The target was the archaeal large ribosomal subunit protein eL18, possibly a single domain of it: MTKRTGPTNESTKQIIVSLYHASEKNKVKLWRDIAERLQKSSRIIPSVNLSKIEKYAKNETETIIIPGKLLGDGLITKKITVSSLKASKAAIKKLTACGGKYITLEELIKTNPKGKTTRIMA

The starting binder was a 117-residue nanobody: QVQLQESGGGLVQPGGSLRLSCAASGSIDIFYYVGWYRQAPGKQREPVAISLYGDDIKYAEPVKGRFTISRDNAQNKVYLQMNSLKPEDTAVYYCWLKNIPTRRESWGQGTQVTVSS

Modelled complex:
Amino acid sequence: MTKRTGPTNESTKQIIVSLYHASEKNKVKLWRDIAERLQKSSRIIPSVNLSKIEKYAKNETETIIIPGKLLGDGLITKKITVSSLKASKAAIKKLTACGGKYITLEELIKTNPKGKTTRIMA
Amino acid sequence: QVQLQESGGGLVQPGGSLRLSCAASGSIDIFYYVGWYRQAPGKQREPVAISLYGDDIKYAEPVKGRFTISRDNAQNKVYLQMNSLKPEDTAVYYCWLKNIPTRRESWGQGTQVTVSS
């Protein structure tokens, strides 16, 4: 059985707690900042389209963190790694088609616990 | 403020077992670290078993394999199963919570565990 997304607070709470924990464990304020943003918007999460990433990403080496949902509107040509709470299938498809990468917040914490070379985009 | 009340302490022979229980006055959920500390006479209070996030549990080296922490969030309880008890486990055992977002800690009054032949 798959967990429901959106209306269930439990899966979102688990992600928020993992971010707080990662912040305490690794002494990294970034994870706490993301957790606080997600906790404030738990019912109405912010959304970022690919067009905003294309327009405002500074380079292809930083990982873009969205404290909300990644949406697939717009063009993406930059090869950027994006991490978010949620993502539409269309967004993931477009991002990976141009050589970018999508990872979940839990995957990001595991592979980059110090949050190096990252930027929050909301 | 969450208030904590321990129970289950007492006198036990070496090699025996005890189960400590901690009742919380308010809801404890995944936003809390929970744990047990102890303080032996003349020593500083030290962590014994801490349940962090998920399956991330830390045990003090002297108690590894002998003590098991568990929690029941639905009933707002934390437990410490203590097996193969040794005289050096003699201490006052304190229940501990930490709210992760606020970093606020709560402590119980303590329950005495005495291991003596």

The site was a helical surface of the target. The binder's CDR1 lay against target Lys13, Gln14 and Val17, CDR1 and CDR2 met at target His21, and CDR3 reached target Tyr20, Glu24 and Arg32. Numbering is sequential along each chain, not an antibody scheme.

All structures and binding effects here were computed, so they are plausible estimates and not measurements. Each mutant was built on the best design so far, the baseline, and replaced it only after a predicted gain.

## Mutant 1: positions 31 and 53

With tyrosine in place of Phe31 and glycine in place of Tyr53, predicted affinity fell. Both original rings had rested on target Val17, and Tyr53 had hydrogen-bonded to the backbone of target Gln14. The mutant could not be placed reliably, leaving its contacts unknown.

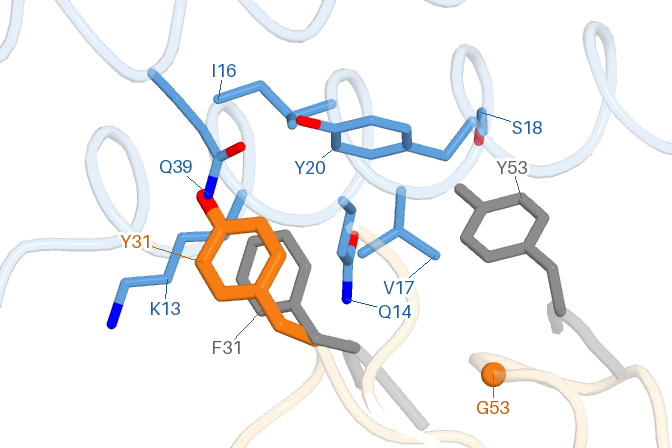
Tyrosine in place of Phe31 and glycine in place of Tyr53 (old side chains gray, new orange), with target Lys13, Gln14 and Val17 in blue. Each close-up shows one of several predicted models, with close polar atoms joined by dashes; the description keeps to bonds found in a majority of the models.

## Mutant 2: positions 53 and 98

Valine in place of Tyr53 and tyrosine in place of Lys98 gave a predicted gain and a new baseline. Val53 gave up target Gln14 and Ser18 but kept Val17 and His21. In CDR3, Lys98 had only grazed target Glu24, whereas Tyr98 packed against it and hydrogen-bonded to it. Binder Tyr33 also gained packing on target His21. These additions may have outweighed the lost contacts.

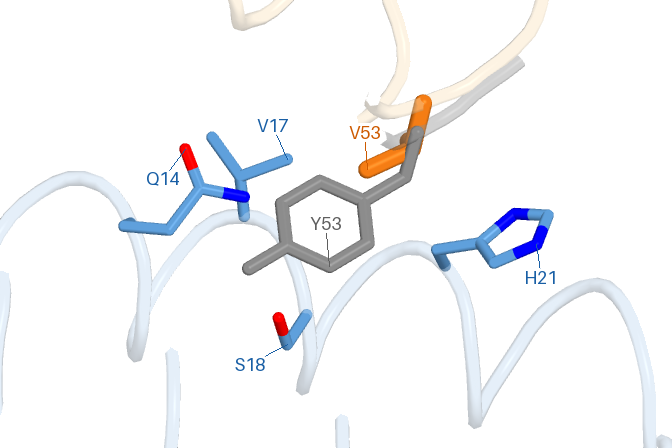
Valine in place of Tyr53, beside target Gln14, Val17, Ser18 and His21.

## Mutant 3: positions 52 and 56

With tyrosine in place of Leu52 and glutamate in place of Asp56, predicted affinity rose, and both mutations were kept. Neither CDR2 position had a stable contact in the baseline. Now Tyr52 lay against target His21 and Glu56 hydrogen-bonded to it, probably because the longer side chains reached the imidazole more easily.

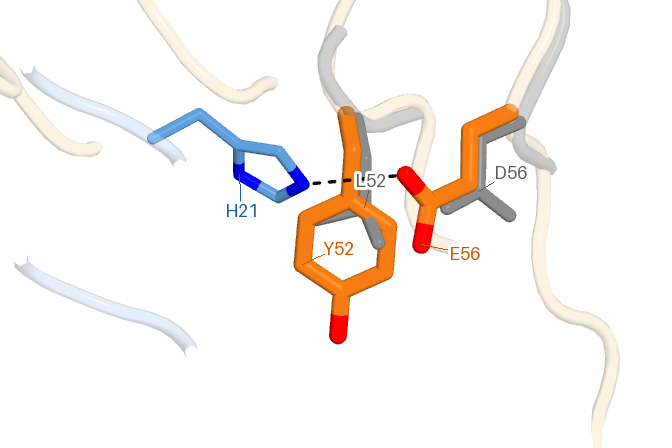
Tyrosine in place of Leu52 and glutamate in place of Asp56, around target His21.

## Mutant 4: positions 100 and 102

Threonine in place of Ile100 and serine in place of Thr102 raised predicted affinity and joined the baseline. Like isoleucine, Thr100 touched target Tyr20 and hydrogen-bonded through its backbone to target Arg32, while position 102 still made no lasting contact. Binder Tyr33 picked up target Glu24, and binder Ile30 lost target Gln14. These shifts did not clearly explain the gain.

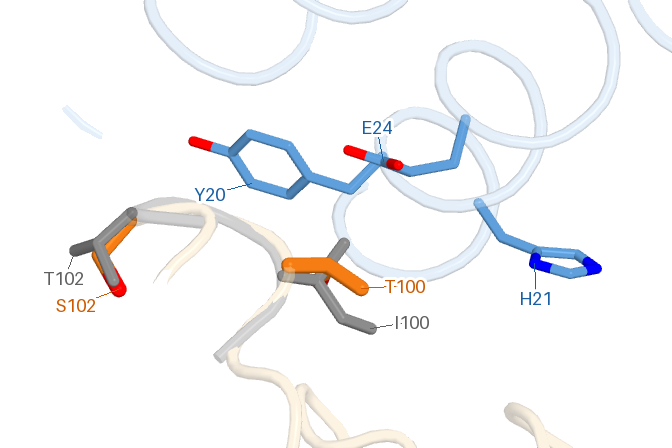
Threonine in place of Ile100 and serine in place of Thr102, with target Tyr20, His21 and Glu24.

## Mutant 5: positions 56 and 101

Asparagine in place of Glu56 and methionine in place of Pro101 brought a large predicted loss, with no dependable binding mode. Glu56 had bonded to target His21, and Pro101 had met target Tyr20 and Arg32. Losing either the carboxylate or proline's restraint on the loop could have been responsible.

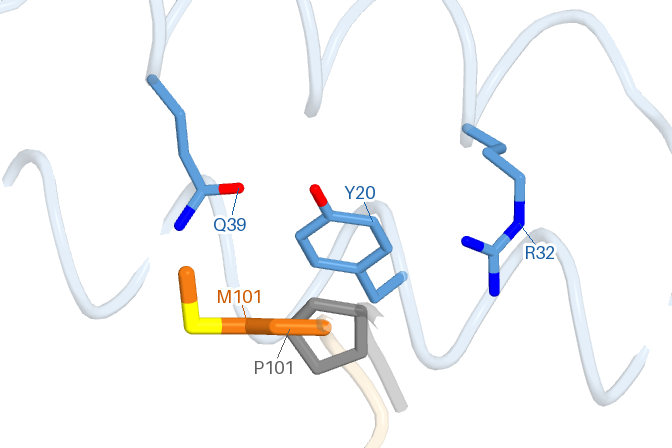
Methionine in place of Pro101, overlaid on the baseline pose near target Tyr20, Arg32 and Gln39.

## Mutant 6: positions 53 and 100

Tyrosine in place of Val53 and isoleucine in place of Thr100, both reversions, lowered predicted affinity. Tyr53 regained target Ser18 but not its original hydrogen bond, and Ile100 matched threonine's contacts. Target Glu24 lost binder Tyr33 but gained a salt bridge to binder Arg103, so the contacts offered no simple explanation.

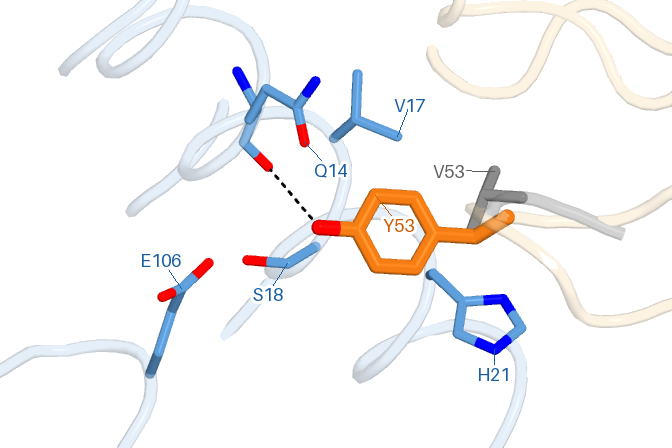
Tyrosine in place of Val53, next to target Gln14, Val17, Ser18 and His21.

## Mutant 7: positions 98 and 103

With lysine in place of Tyr98 and aspartate in place of Arg103, predicted affinity fell sharply. Arg103 had packed against target Arg32 despite their like charges, so an acid might have seemed a better partner. No reliable complex emerged, however, and the simultaneous removal of Tyr98 from target Glu24 obscured the acid's own effect.

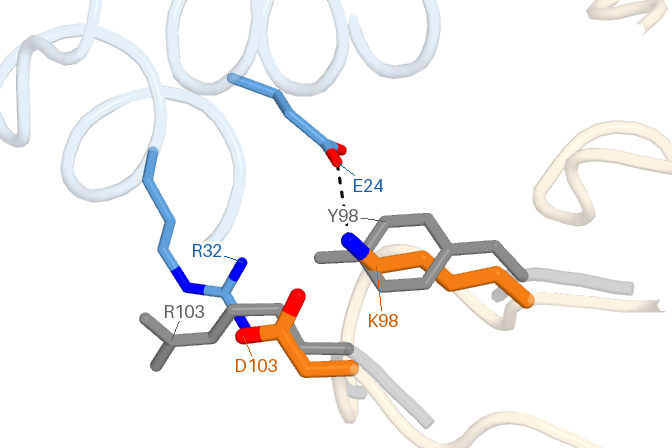
Lysine in place of Tyr98 and aspartate in place of Arg103, with target Glu24 and Arg32.

## Mutant 8: positions 98 and 103

Lysine in place of both Tyr98 and Arg103 produced a large predicted loss. Lys103 behaved much like arginine, while Lys98 traded the ring's packing and hydrogen bond for a salt bridge to target Glu24. Target His21 lost binder Val53 and Glu56 and met binder Asp55 instead, suggesting that CDR2 had shifted.

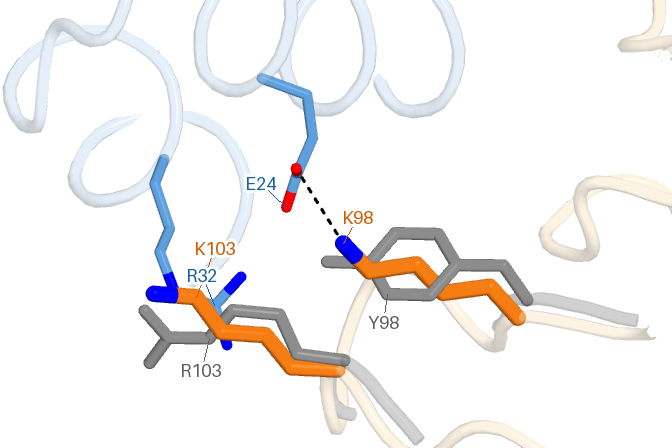
Lysine in place of Tyr98 and of Arg103, near target Glu24 and Arg32.

## Mutant 9: positions 30 and 33

Valine in place of Ile30 and phenylalanine in place of Tyr33 cut predicted affinity steeply, and the binder's placement became uncertain. Ile30 had touched target Lys13 and Val17, and Tyr33 had hydrogen-bonded to target His21. The missing hydroxyl was a plausible cause, as was valine's shorter reach.

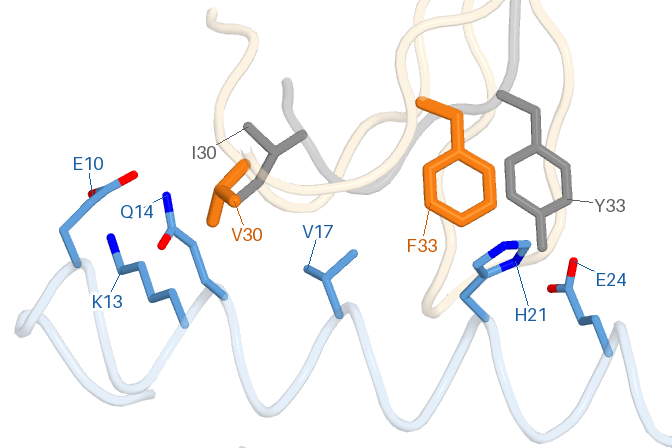
Valine in place of Ile30 and phenylalanine in place of Tyr33, with target Lys13, Val17, His21 and Glu24.

## Mutant 10: positions 30 and 98

For valine in place of Ile30 and arginine in place of Tyr98, the predicted loss was large. Val30 still touched target Lys13 and Val17, and Arg98 formed a salt bridge to target Glu24. As with lysine, charge pairing seemed a poor substitute for the tyrosine, although valine may have shared the cost.

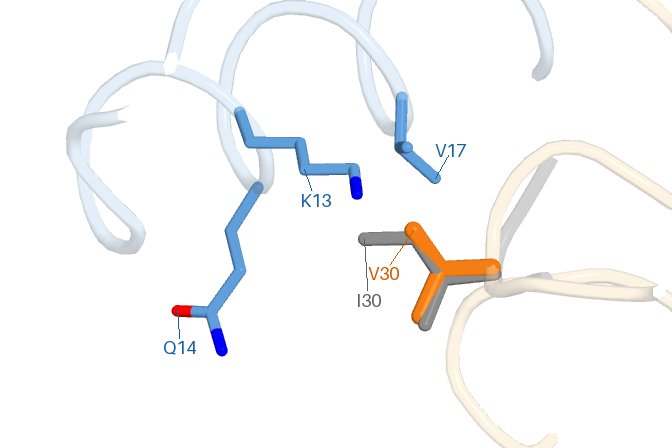
Valine in place of Ile30, beside target Lys13, Gln14 and Val17.

## Mutant 11: positions 31 and 56

With leucine in place of Phe31 and aspartate in place of Glu56, predicted affinity dropped far below the baseline. Phe31 had spanned target Lys13, Ile16, Val17 and Tyr20, but leucine reached only Val17. Asp56 kept the bond to target His21, which pointed to lost nonpolar packing as the likelier cause.

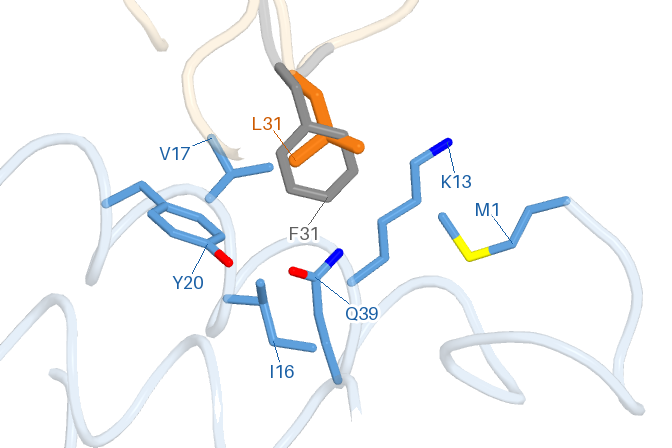
Leucine in place of Phe31, with target Lys13, Ile16, Val17 and Tyr20.

## Mutant 12: positions 53 and 103

Serine in place of Val53 and proline in place of Arg103 led to a heavy predicted loss. The small, polar serine only brushed target Val17 and His21, where valine had packed. Pro103 kept contact with target Arg32 without the charge repulsion, but may have distorted CDR3.

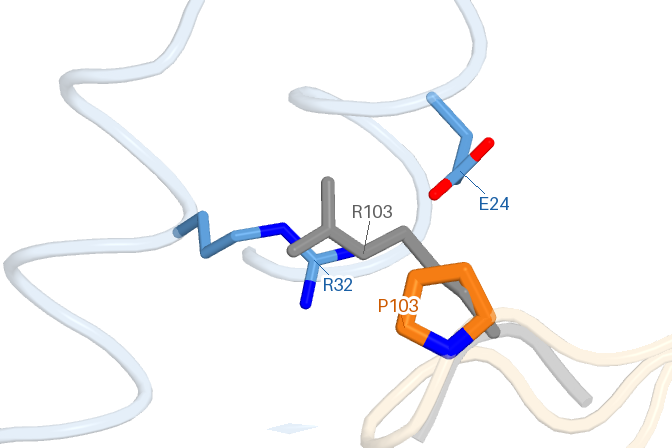
Proline in place of Arg103, near target Glu24 and Arg32.

## Mutant 13: positions 33 and 100

Lysine in place of Tyr33 and valine in place of Thr100 greatly reduced predicted affinity. Lys33 left target His21 and formed a salt bridge with target Glu24, while binder Tyr52 and Tyr98 lost their contacts. Val100 preserved threonine's contacts and added target Glu24, so the lysine looked more disruptive.

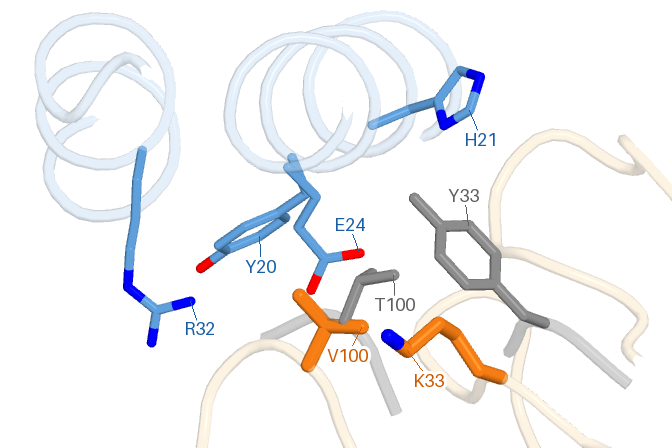
Lysine in place of Tyr33 and valine in place of Thr100, with target Tyr20, His21, Glu24 and Arg32.

## Mutant 14: positions 31 and 98

Leucine in place of Phe31 and phenylalanine in place of Tyr98 gave a predicted loss. Leu31 missed target Lys13 and Ile16, and binder Thr100 slipped off target Tyr20. Phe98 still lay against target Glu24 but could not hydrogen-bond to it. A new salt bridge from binder Arg103 to that glutamate apparently did not compensate.

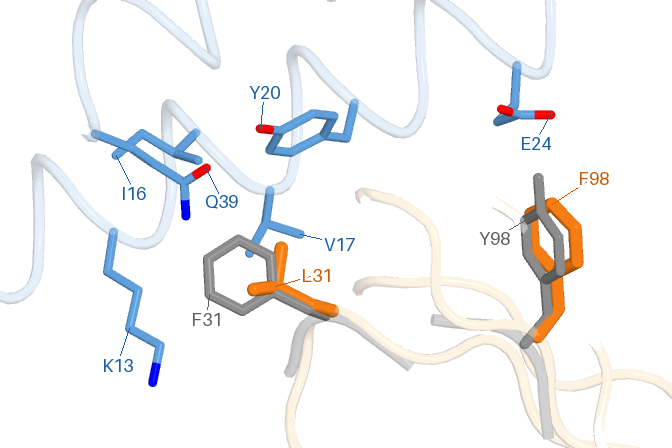
Leucine in place of Phe31 and phenylalanine in place of Tyr98, with target Lys13, Ile16, Val17, Tyr20 and Glu24.

## Mutant 15: positions 31 and 33

With histidine in place of Phe31 and phenylalanine in place of Tyr33, predicted affinity fell steeply, and no trustworthy pose was found. A more polar ring may have suited the patch around target Val17 poorly, and phenylalanine again lacked a hydroxyl for target His21.

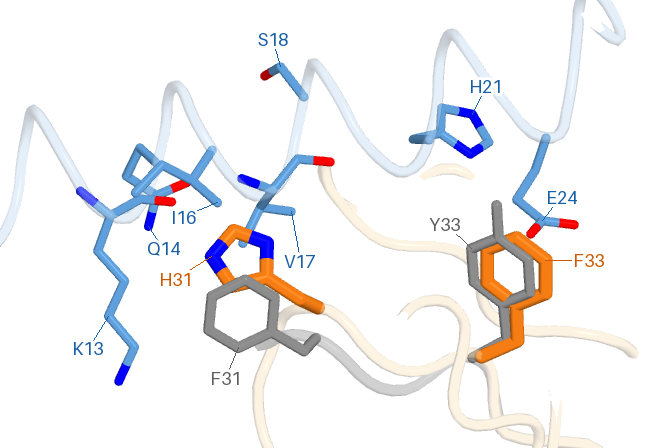
Histidine in place of Phe31 and phenylalanine in place of Tyr33, overlaid on the baseline pose with target Lys13, Val17, His21 and Glu24.

## Mutant 16: positions 33 and 53

Serine in place of Tyr33 and methionine in place of Val53 caused a large predicted loss. Ser33 made no stable contact, and Met53 kept target Val17 but exchanged His21 for Tyr20. Binder Tyr52 and Tyr98 disengaged as in mutant 13, suggesting that the Tyr33 ring helped to position them.

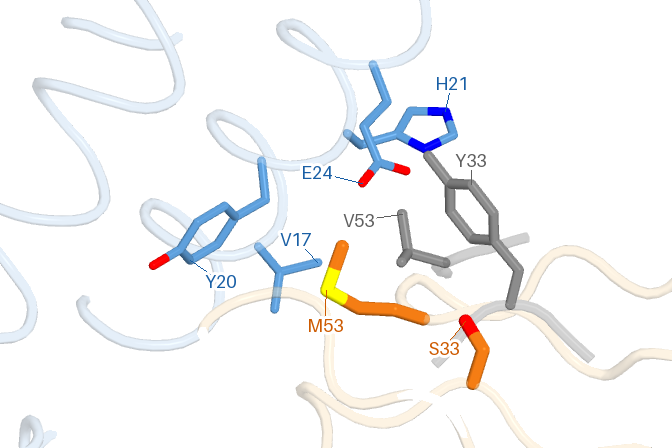
Serine in place of Tyr33 and methionine in place of Val53, with target Val17, Tyr20, His21 and Glu24.

## The resulting design

Mutant 4 was the best overall, carrying Tyr52, Val53, Glu56, Tyr98, Thr100 and Ser102. Its predicted affinity was far above that of the start, and its interface was modelled with moderate confidence.

Its sequence was: QVQLQESGGGLVQPGGSLRLSCAASGSIDIFYYVGWYRQAPGKQREPVAISYVGDEIKYAEPVKGRFTISRDNAQNKVYLQMNSLKPEDTAVYYCWLYNTPSRRESWGQGTQVTVSS

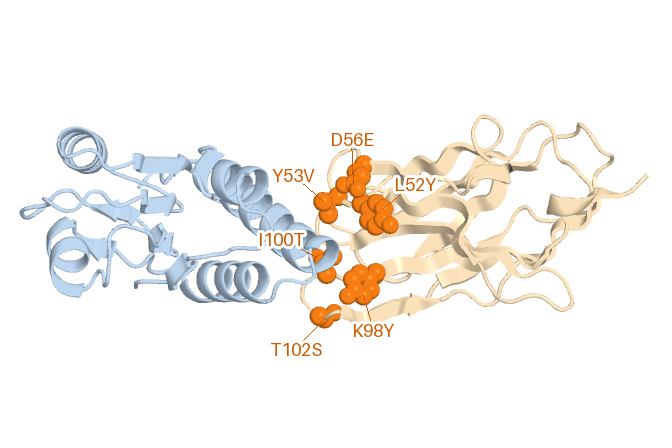
The whole final complex, with the target pale blue, the binder pale orange and side chains that differ from the start as orange spheres.

Because mutations came in pairs, preferences at single positions remained inferences. Around target Val17, the predictions favored nonpolar packing from binder Ile30, a broad phenyl ring at 31 and a compact valine at 53. At target His21 and Glu24, they favored tyrosines at 33, 52 and 98 and glutamate at 56, combining ring packing with hydrogen bonds. Binder Thr100 and Pro101 covered target Tyr20 and offered their backbone to target Arg32, beside which Arg103 was tolerated.

The predictions disfavored designs that replaced Phe31, shortened Ile30 or Glu56, removed Pro101, or stripped the hydroxyl from Tyr33 or Tyr98. Every mutant that exchanged either of those tyrosines for a positive side chain suffered a large predicted loss, even when a salt bridge to target Glu24 formed.